Designing a nanobody against a JetD domain

A tryptophan on one of the target's helices marks this site, with arginines nearby and a methionine and a proline on a neighbouring helix. The target is the Wadjet protein JetD C-terminal domain-containing protein from Gammaproteobacteria, and the binder is a nanobody. Every structure and binding outcome here is computed, not measured.

Target sequence: MGQRERTAVKRRIGSGTQPYRCAVHYWGDIDTHDVAILDQLRAHLPDAESFLMDRETLMAHPSQWVTEPQPVRRDLPRLTREEQALYDDLRDNRIRPCLRLEQERIGFGWIERALDRLLLGRCA

Starting binder: DVQLVESGGGLVQPGGSLRLSCAASGDISNIVGMGWYRQAPGKQRELVATINSDGDTYYADSVKGRFTISRDNAKNTVYLQMNSLRPEDTAVYYCNAYIRGYGSRSREYWGQGTLVTVSS

Predicted structure:
């Protein structure tokens, strides 16, 4: 896709007809299975972004860590560098065996701050 | 950058105690969590304990009930109080910190390590 197509999408978003249309965000558990779902989603939607499936979210909630019963171990080719590093840690038990953080266990204040940052440009 | 300075390692007899300290300095305002890993010779590095900025903690099963992680926010220092030490606790202990970067980039910083030897 050329640079002009991205520019046209930005102008339509900023025209006041629709507040946004472009970004697909996937929010799952921080575990190997939901990272694999993100990978599969990107086979169809290459620009899909993860939401709160990152290392800092994981490391901010250590009291909420649980065990994933049957982790995925295969290679996942459609992750960002940061997502790949996290997946490798989960798959290879580098933090703790079969680590999972369920999305419903993320603190509400953490979610609010993340949503505010995601929407920052629209409030200006 | 963040600098992590560890101290408190040494030689101790089984059943003894040590307290490790890790002081963080530099661009520390975005620290999400700090913790301790250890690596014994010939073994994979393993998480021992971690603490976030709200005081939430995690302990590896092998150290629960014997080790306590704590944080002094005023000094940006984490401590690992190690009690009832066993020969299998012998390792190099590494402090680490997870820093939230601007734009959601995470960064990870490590100390140089401090040797703990538990031996009669």
């Amino acid at each position: 896709m050329g640079q002009r197509e991205r520019t046209a999408v930005k102008r339509r978003i900023g025209s006041g007809t629709q507040p946004y249309r472009c970004a697909v965000h996937y929010w799952g558990d921080i575990d190997t299975h939901d990272v694999a779902i993100l990978d599969q989603l990107r086979a169809h939607l290459p620009d899909a972004e993860s939401f709160l499936m990152d290392r800092e979210t994981l490391m901010a909630h250590p009291s909420q860590w649980v065990t994933e019963p049957q982790p995925v171990r295969r290679d996942l080719p459609r992750l960002t560098r940061e997502e790949q590093a996290l997946y490798d840690d989960l798959r290879d038990n580098r933090i703790r065996p079969c680590l999972r953080l369920e999305q419903e266990r993320i603190g509400f204040g953490w979610i609010e701050r993340a949503l505010d940052r995601l929407l920052l440009g629209r409030c200006a | 950058d963040v600098q992590l300075v560890e101290s408190g390692g040494g030689l101790v007899q089984p059943g003894g105690s040590l307290r490790l300290s890790c002081a963080a300095s530099g661009d520390i305002s975005n620290i999400v969590g700090m913790g301790w890993y250890r690596q014994a010779p010939g073994k994979q590095r393993e998480l021992v304990a971690t603490i976030n900025s709200d005081g939430d903690t995690y302990y590896a099963d092998s150290v629960k009930g014997r080790f306590t992680i704590s944080r002094d926010n005023a000094k940006n220092t984490v401590y690992l109080q190690m009690n009832s030490l066993r020969p299998e606790d012998t390792a190099v202990y590494y402090c680490n910190a997870y820093i939230r970067g601007y734009g959601s980039r995470s960064r990870e910083y490590w100390g140089q390590g401090t040797l703990v030897t538990v031996s009669s």

Numbering is sequential along each chain, without an antibody scheme. Each mutant is made from, and compared with, the best design so far, called the baseline.

1. Suppose the binder's tyrosine 98 changes to glycine and arginine 100 to tyrosine, both in CDR3. What happens to binding? Result: it likely weakens greatly. No reliable complex emerges. Tyr98 normally rests against target Arg55 and Met59, while Arg100 sits near the like-charged target Arg117. Losing the ring's support may matter, but neither change is isolated.

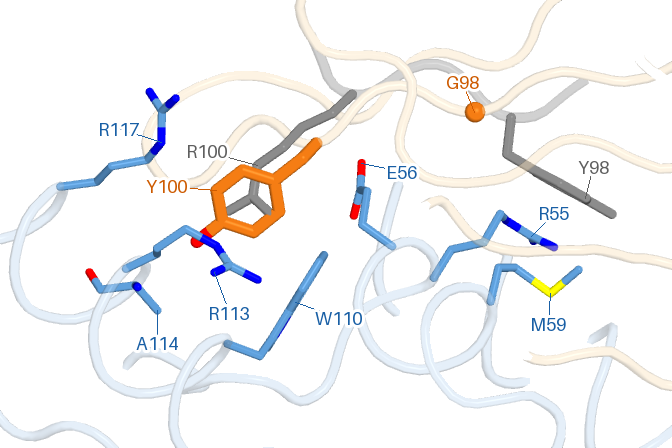
Tyrosine 98 to glycine and arginine 100 to tyrosine near target Arg55, Met59 and Arg117, with old side chains gray, new ones orange and target residues blue. The close-ups each come from a single predicted structure, whose polar contacts are dashed; some don't hold up in repeat predictions, and the text doesn't count them.

2. How does glycine 33 to alanine, in CDR1, affect affinity? Result: it probably raises it. Glycine has no steady contact, whereas alanine's methyl reaches target Met59, plausibly filling a small hydrophobic gap. Elsewhere, binder Gln44 gains a hydrogen bond to the backbone of target Asp92, and binder Asp56 leaves target Pro62. Ala33 joins the baseline.

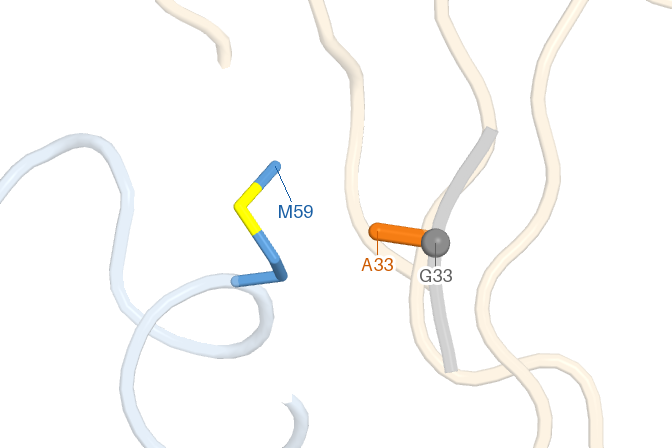
Glycine 33 to alanine beside target Met59.

3. With asparagine 52 to tyrosine and aspartate 56 to tryptophan, both in CDR2, does the binder become less sticky? Result: yes, it is predicted to. In the baseline, Asn52 hydrogen-bonds to the backbone of target Ala60, and Asp56 to target Ser63. The mutant docks differently, with Tyr52 bonding to target Asp39, Gln40 and Arg78, and Trp56 against target Arg74. The rings may not fit the original site.

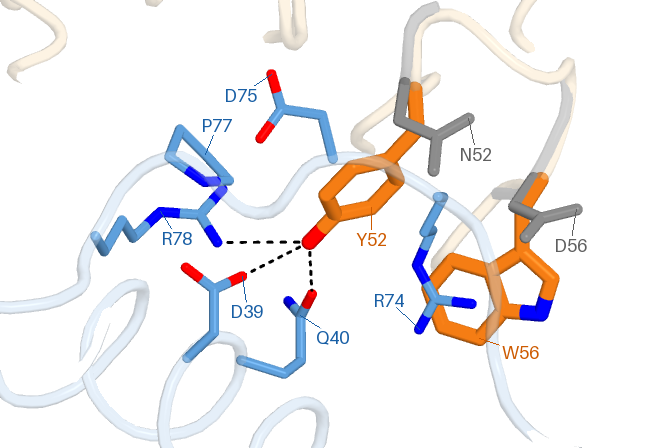
Asparagine 52 to tyrosine and aspartate 56 to tryptophan near target Asp39, Gln40, Arg74 and Arg78, with the old binder laid onto the new pose.

4. Is there any binding penalty from asparagine 52 to aspartate? Result: yes, a large predicted one. The model finds no convincing placement. Aspartate has asparagine's shape but lacks its amide hydrogens, so it presumably cannot keep the bond to target Ala60's backbone.

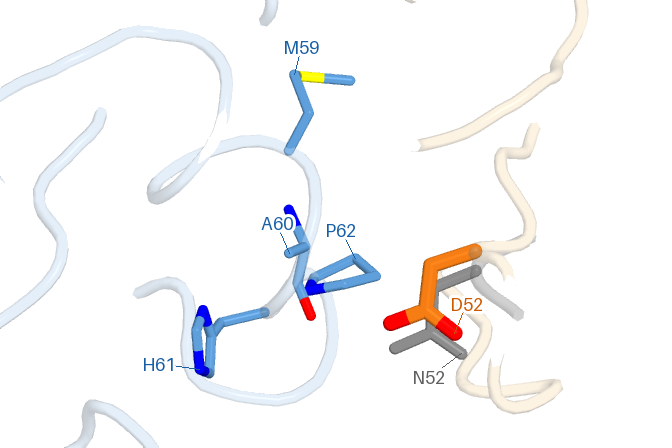
Asparagine 52 to aspartate near target Ala60 and Pro62.

5. Should serine 53 to tyrosine and aspartate 56 to glycine go into affinity maturation? Result: yes, the pair is predicted to boost binding. Ser53 has no steady partner, while Tyr53 lies against target Trp110 and hydrogen-bonds to target Arg113. Gly56 gives up the bond to target Ser63 and only grazes that loop-side helix end. Either change could be responsible, and both enter the baseline.

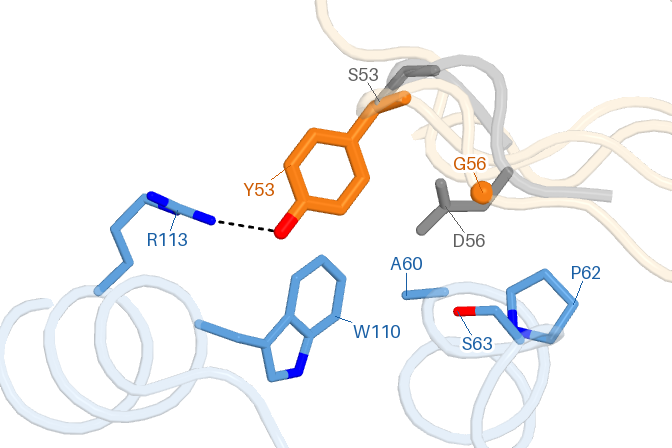
Serine 53 to tyrosine and aspartate 56 to glycine near target Ser63, Trp110 and Arg113.

6. Is glutamate 108 to aspartate, in CDR3, likely to hurt the interaction? Result: no, it probably stays about the same. The shorter acid keeps the salt bridge to target Arg55. Other contacts shuffle, including the loss of binder Ala33's contact with target Met59, to little net effect. The baseline keeps Glu108.

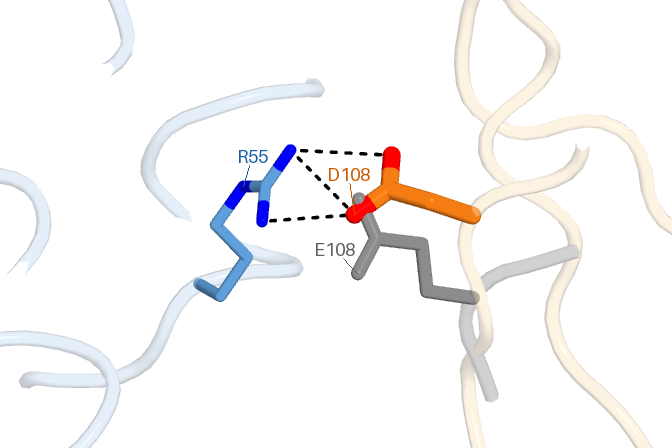
Glutamate 108 to aspartate beside target Arg55.

7. Suppose tyrosine 53 changes to aspartate and arginine 105, in CDR3, to histidine. What happens to binding? Result: it probably weakens. Position 53 loses target Trp110 and Arg113, and position 105 loses its salt bridge to target Glu82. Neither new residue finds a steady partner, and the blame cannot be divided.

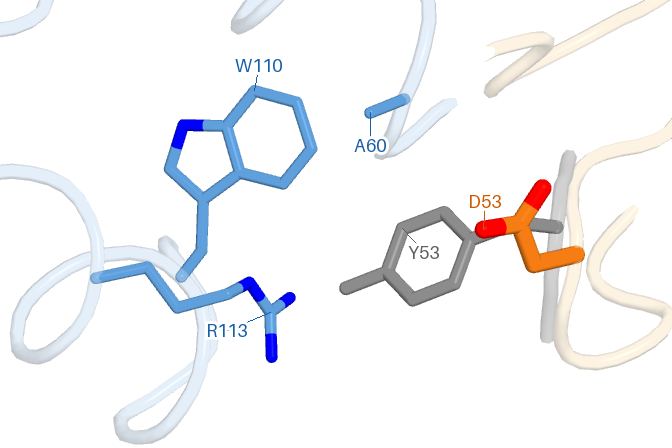
Tyrosine 53 to aspartate near target Trp110 and Arg113.

8. How does valine 32 to isoleucine, in CDR1, affect affinity? Result: it probably raises it. Both residues nestle against target Glu56, Ala60 and Trp110, so the extra carbon may simply fill the space better. The gain comes even though binder Tyr53 loses its bond to target Arg113. Ile32 is carried forward.

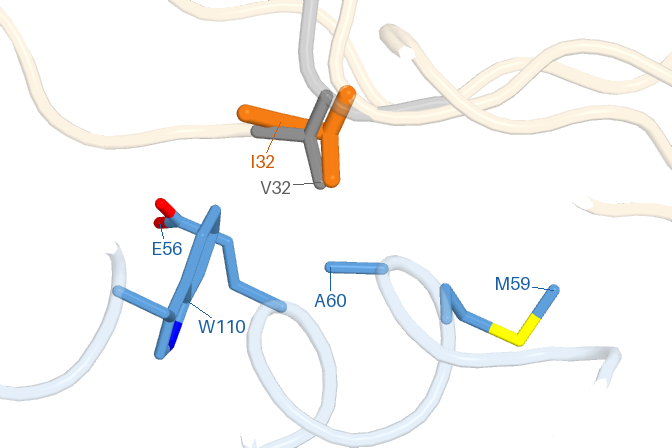
Valine 32 to isoleucine among target Glu56, Ala60 and Trp110.

9. With tyrosine 98 to asparagine, does the binder become less sticky? Result: no, it is predicted to be about equally sticky. Asparagine keeps target Met59 but lets go of target Arg55, which binder Glu108 engages in a salt bridge. The ring appears dispensable, though the baseline retains it.

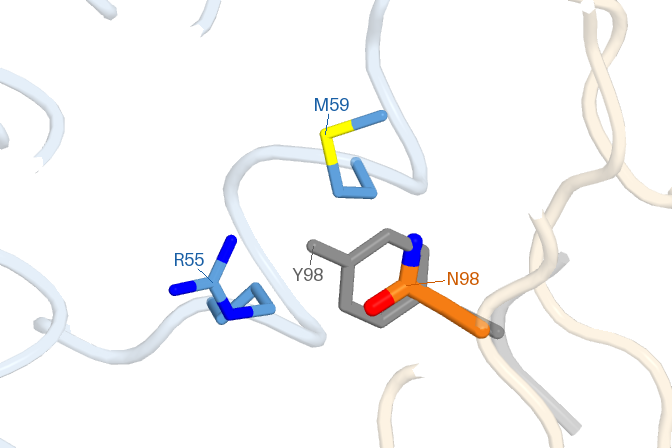
Tyrosine 98 to asparagine beside target Arg55 and Met59.

10. Any penalty from tyrosine 53 to serine? Result: none is predicted, and no bonus either. This reversal removes the contact with target Trp110 at little cost. That hints that Gly56 contributed the gain in mutant 5, although Ile32 has since altered the surroundings. Tyr53 stays.

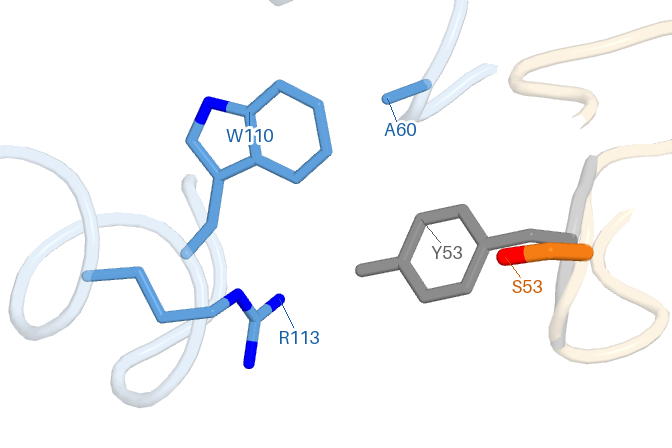
Tyrosine 53 to serine near target Trp110.

11. Should asparagine 52 to phenylalanine go into affinity maturation? Result: no, it is predicted to undermine binding severely. Phenylalanine cannot make the hydrogen bond to target Ala60. The binder shifts to another pose, with the ring against target Arg55 and Met59 instead of Ala60 and Pro62.

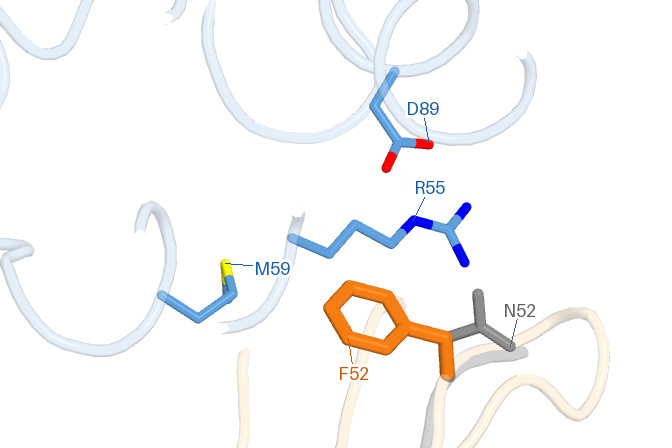
Asparagine 52 to phenylalanine near target Arg55 and Met59, with the old binder laid onto the new pose.

12. Is asparagine 52 to tryptophan likely to hurt the interaction? Result: yes, it likely hurts badly. No dependable binding mode appears. Tryptophan can donate a hydrogen bond, but is probably too bulky for asparagine's place by target Ala60 and Pro62.

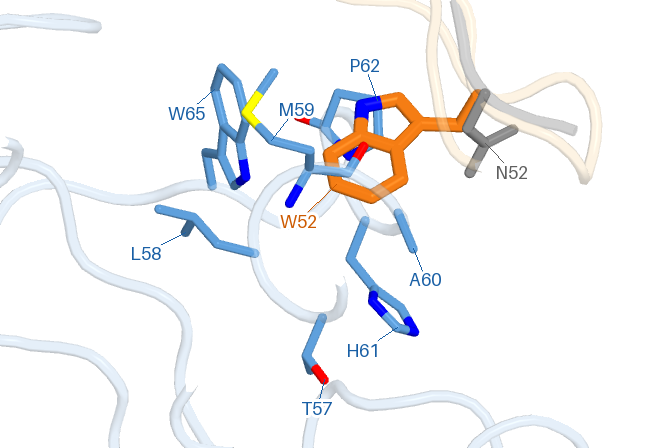
Asparagine 52 to tryptophan near target Ala60 and Pro62, with the mutant laid onto the earlier pose.

13. Suppose alanine 33 changes to valine and arginine 100 to lysine. What happens to binding? Result: it likely weakens sharply. Valine still meets target Met59, but lysine drops the salt bridge that Arg100 now makes with target Glu56, and binder Thr50 loses target Trp65. Crowding by valine, the missing bridge, or both could be responsible.

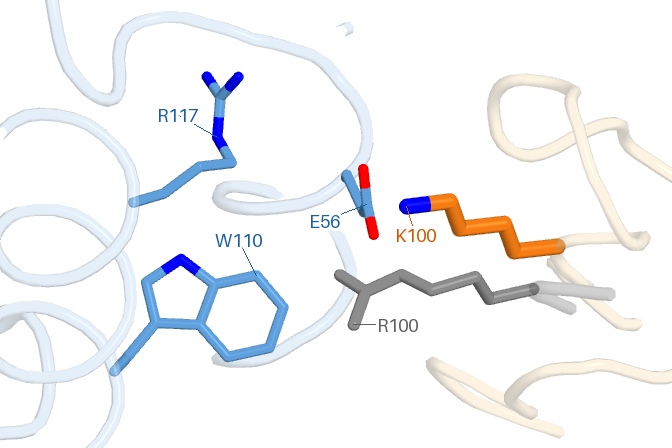
Arginine 100 to lysine near target Glu56 and Arg117.

14. How do glycine 56 to proline and tyrosine 58 to tryptophan, in CDR2, affect affinity? Result: they probably lower it greatly. Position 56 still just brushes target Pro62 and Ser63, and position 58 still lies against target Pro62, Trp65 and Arg96. The contacts do not explain the drop, though proline could strain the loop or tryptophan fit poorly.

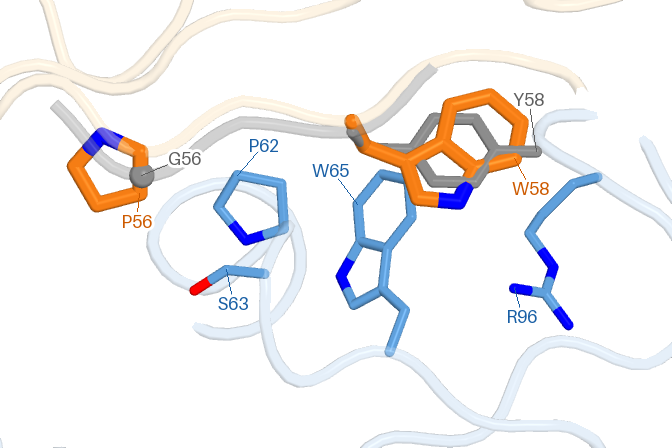
Glycine 56 to proline and tyrosine 58 to tryptophan near target Pro62, Ser63, Trp65 and Arg96.

15. With threonine 50 to valine, in CDR2, and tyrosine 98 to phenylalanine, does the binder become less sticky? Result: no, little difference is predicted. Val50 keeps target Pro62 and trades Trp65 for Met59. Phe98 retains target Arg55 and Met59, and binder Glu108 gains a salt bridge to that arginine. Neither lost hydroxyl seems essential, and the baseline stands.

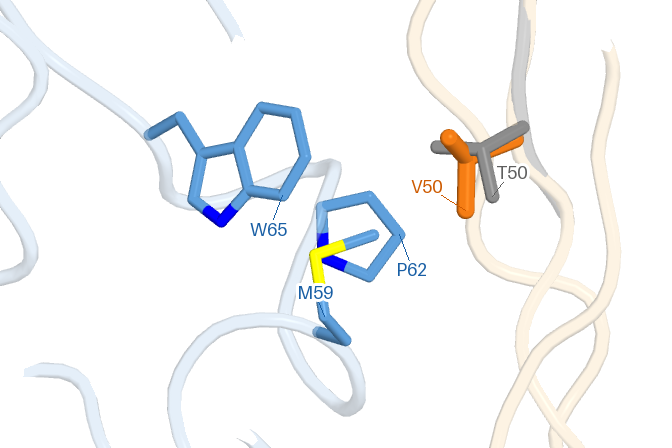
Threonine 50 to valine among target Met59, Pro62 and Trp65.

16. Any penalty from tyrosine 53 to methionine? Result: none is expected, nor any bonus. Methionine only skims target Trp110 and Arg113. As with serine, giving up the ring's contact seems to cost little. The baseline is unchanged.

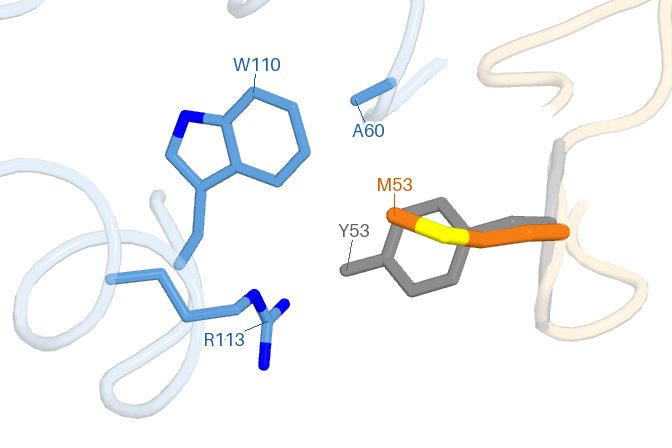
Tyrosine 53 to methionine near target Trp110 and Arg113.

17. Should isoleucine 32 to threonine go into affinity maturation? Result: no, predicted binding suffers greatly. The complex cannot be modelled with confidence. Threonine is about the size of the original valine, so its polar hydroxyl is the likely problem beside target Ala60 and Trp110.

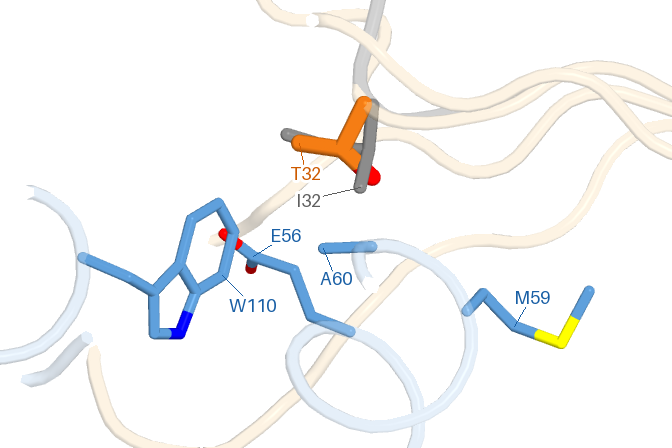
Isoleucine 32 to threonine near target Ala60 and Trp110, with the mutant laid onto the earlier pose.

18. Is tyrosine 98 to aspartate likely to hurt the interaction? Result: yes, it likely does serious harm. No trustworthy pose remains. Since similarly sized asparagine is tolerated, charge is the probable cause: an acid would sit by the nonpolar target Met59 and near target Glu56, and target Arg55 evidently does not compensate.

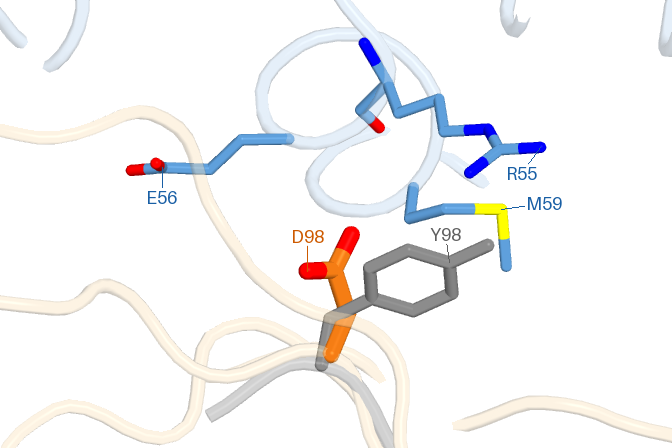
Tyrosine 98 to aspartate near target Arg55, Glu56 and Met59, with the mutant laid onto the earlier pose.

The best design is mutant 8, which carries valine 32 to isoleucine, glycine 33 to alanine, serine 53 to tyrosine and aspartate 56 to glycine. Its interface is modelled with confidence, and it is predicted to bind far better than the starting binder.

Final binder: DVQLVESGGGLVQPGGSLRLSCAASGDISNIIAMGWYRQAPGKQRELVATINYDGGTYYADSVKGRFTISRDNAKNTVYLQMNSLRPEDTAVYYCNAYIRGYGSRSREYWGQGTLVTVSS

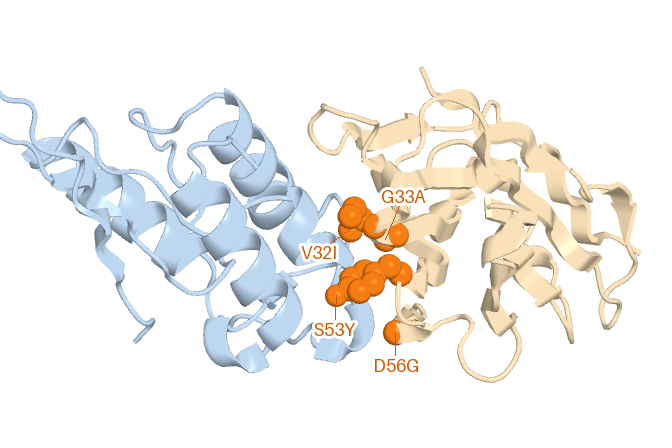
The whole final complex, with the target pale blue, the binder pale orange and the side chains that differ from the start as orange spheres.

What does this target want? The predictions favor a close nonpolar fit in CDR1: isoleucine at binder position 32 against target Ala60 and Trp110, and alanine at 33 against target Met59. In CDR2 they favor Asn52, whose small amide bonds to the backbone of target Ala60, and probably glycine at 56. Binder Leu47, Thr50 and Tyr58 cover target Trp65 and its neighbours, while Arg100 pairs with target Glu56, although none of these is tested alone.

There is latitude at binder position 53 (tyrosine, serine or methionine), at 98 (tyrosine, asparagine or phenylalanine) and at 108 (either acid). The predictions argue against threonine at 32, aspartate or aromatic rings at 52, and aspartate at 98. Val33 with Lys100, Pro56 with Trp58, Gly98 with Tyr100, and Asp53 with His105 are disfavored as pairs, with the individual culprits unresolved.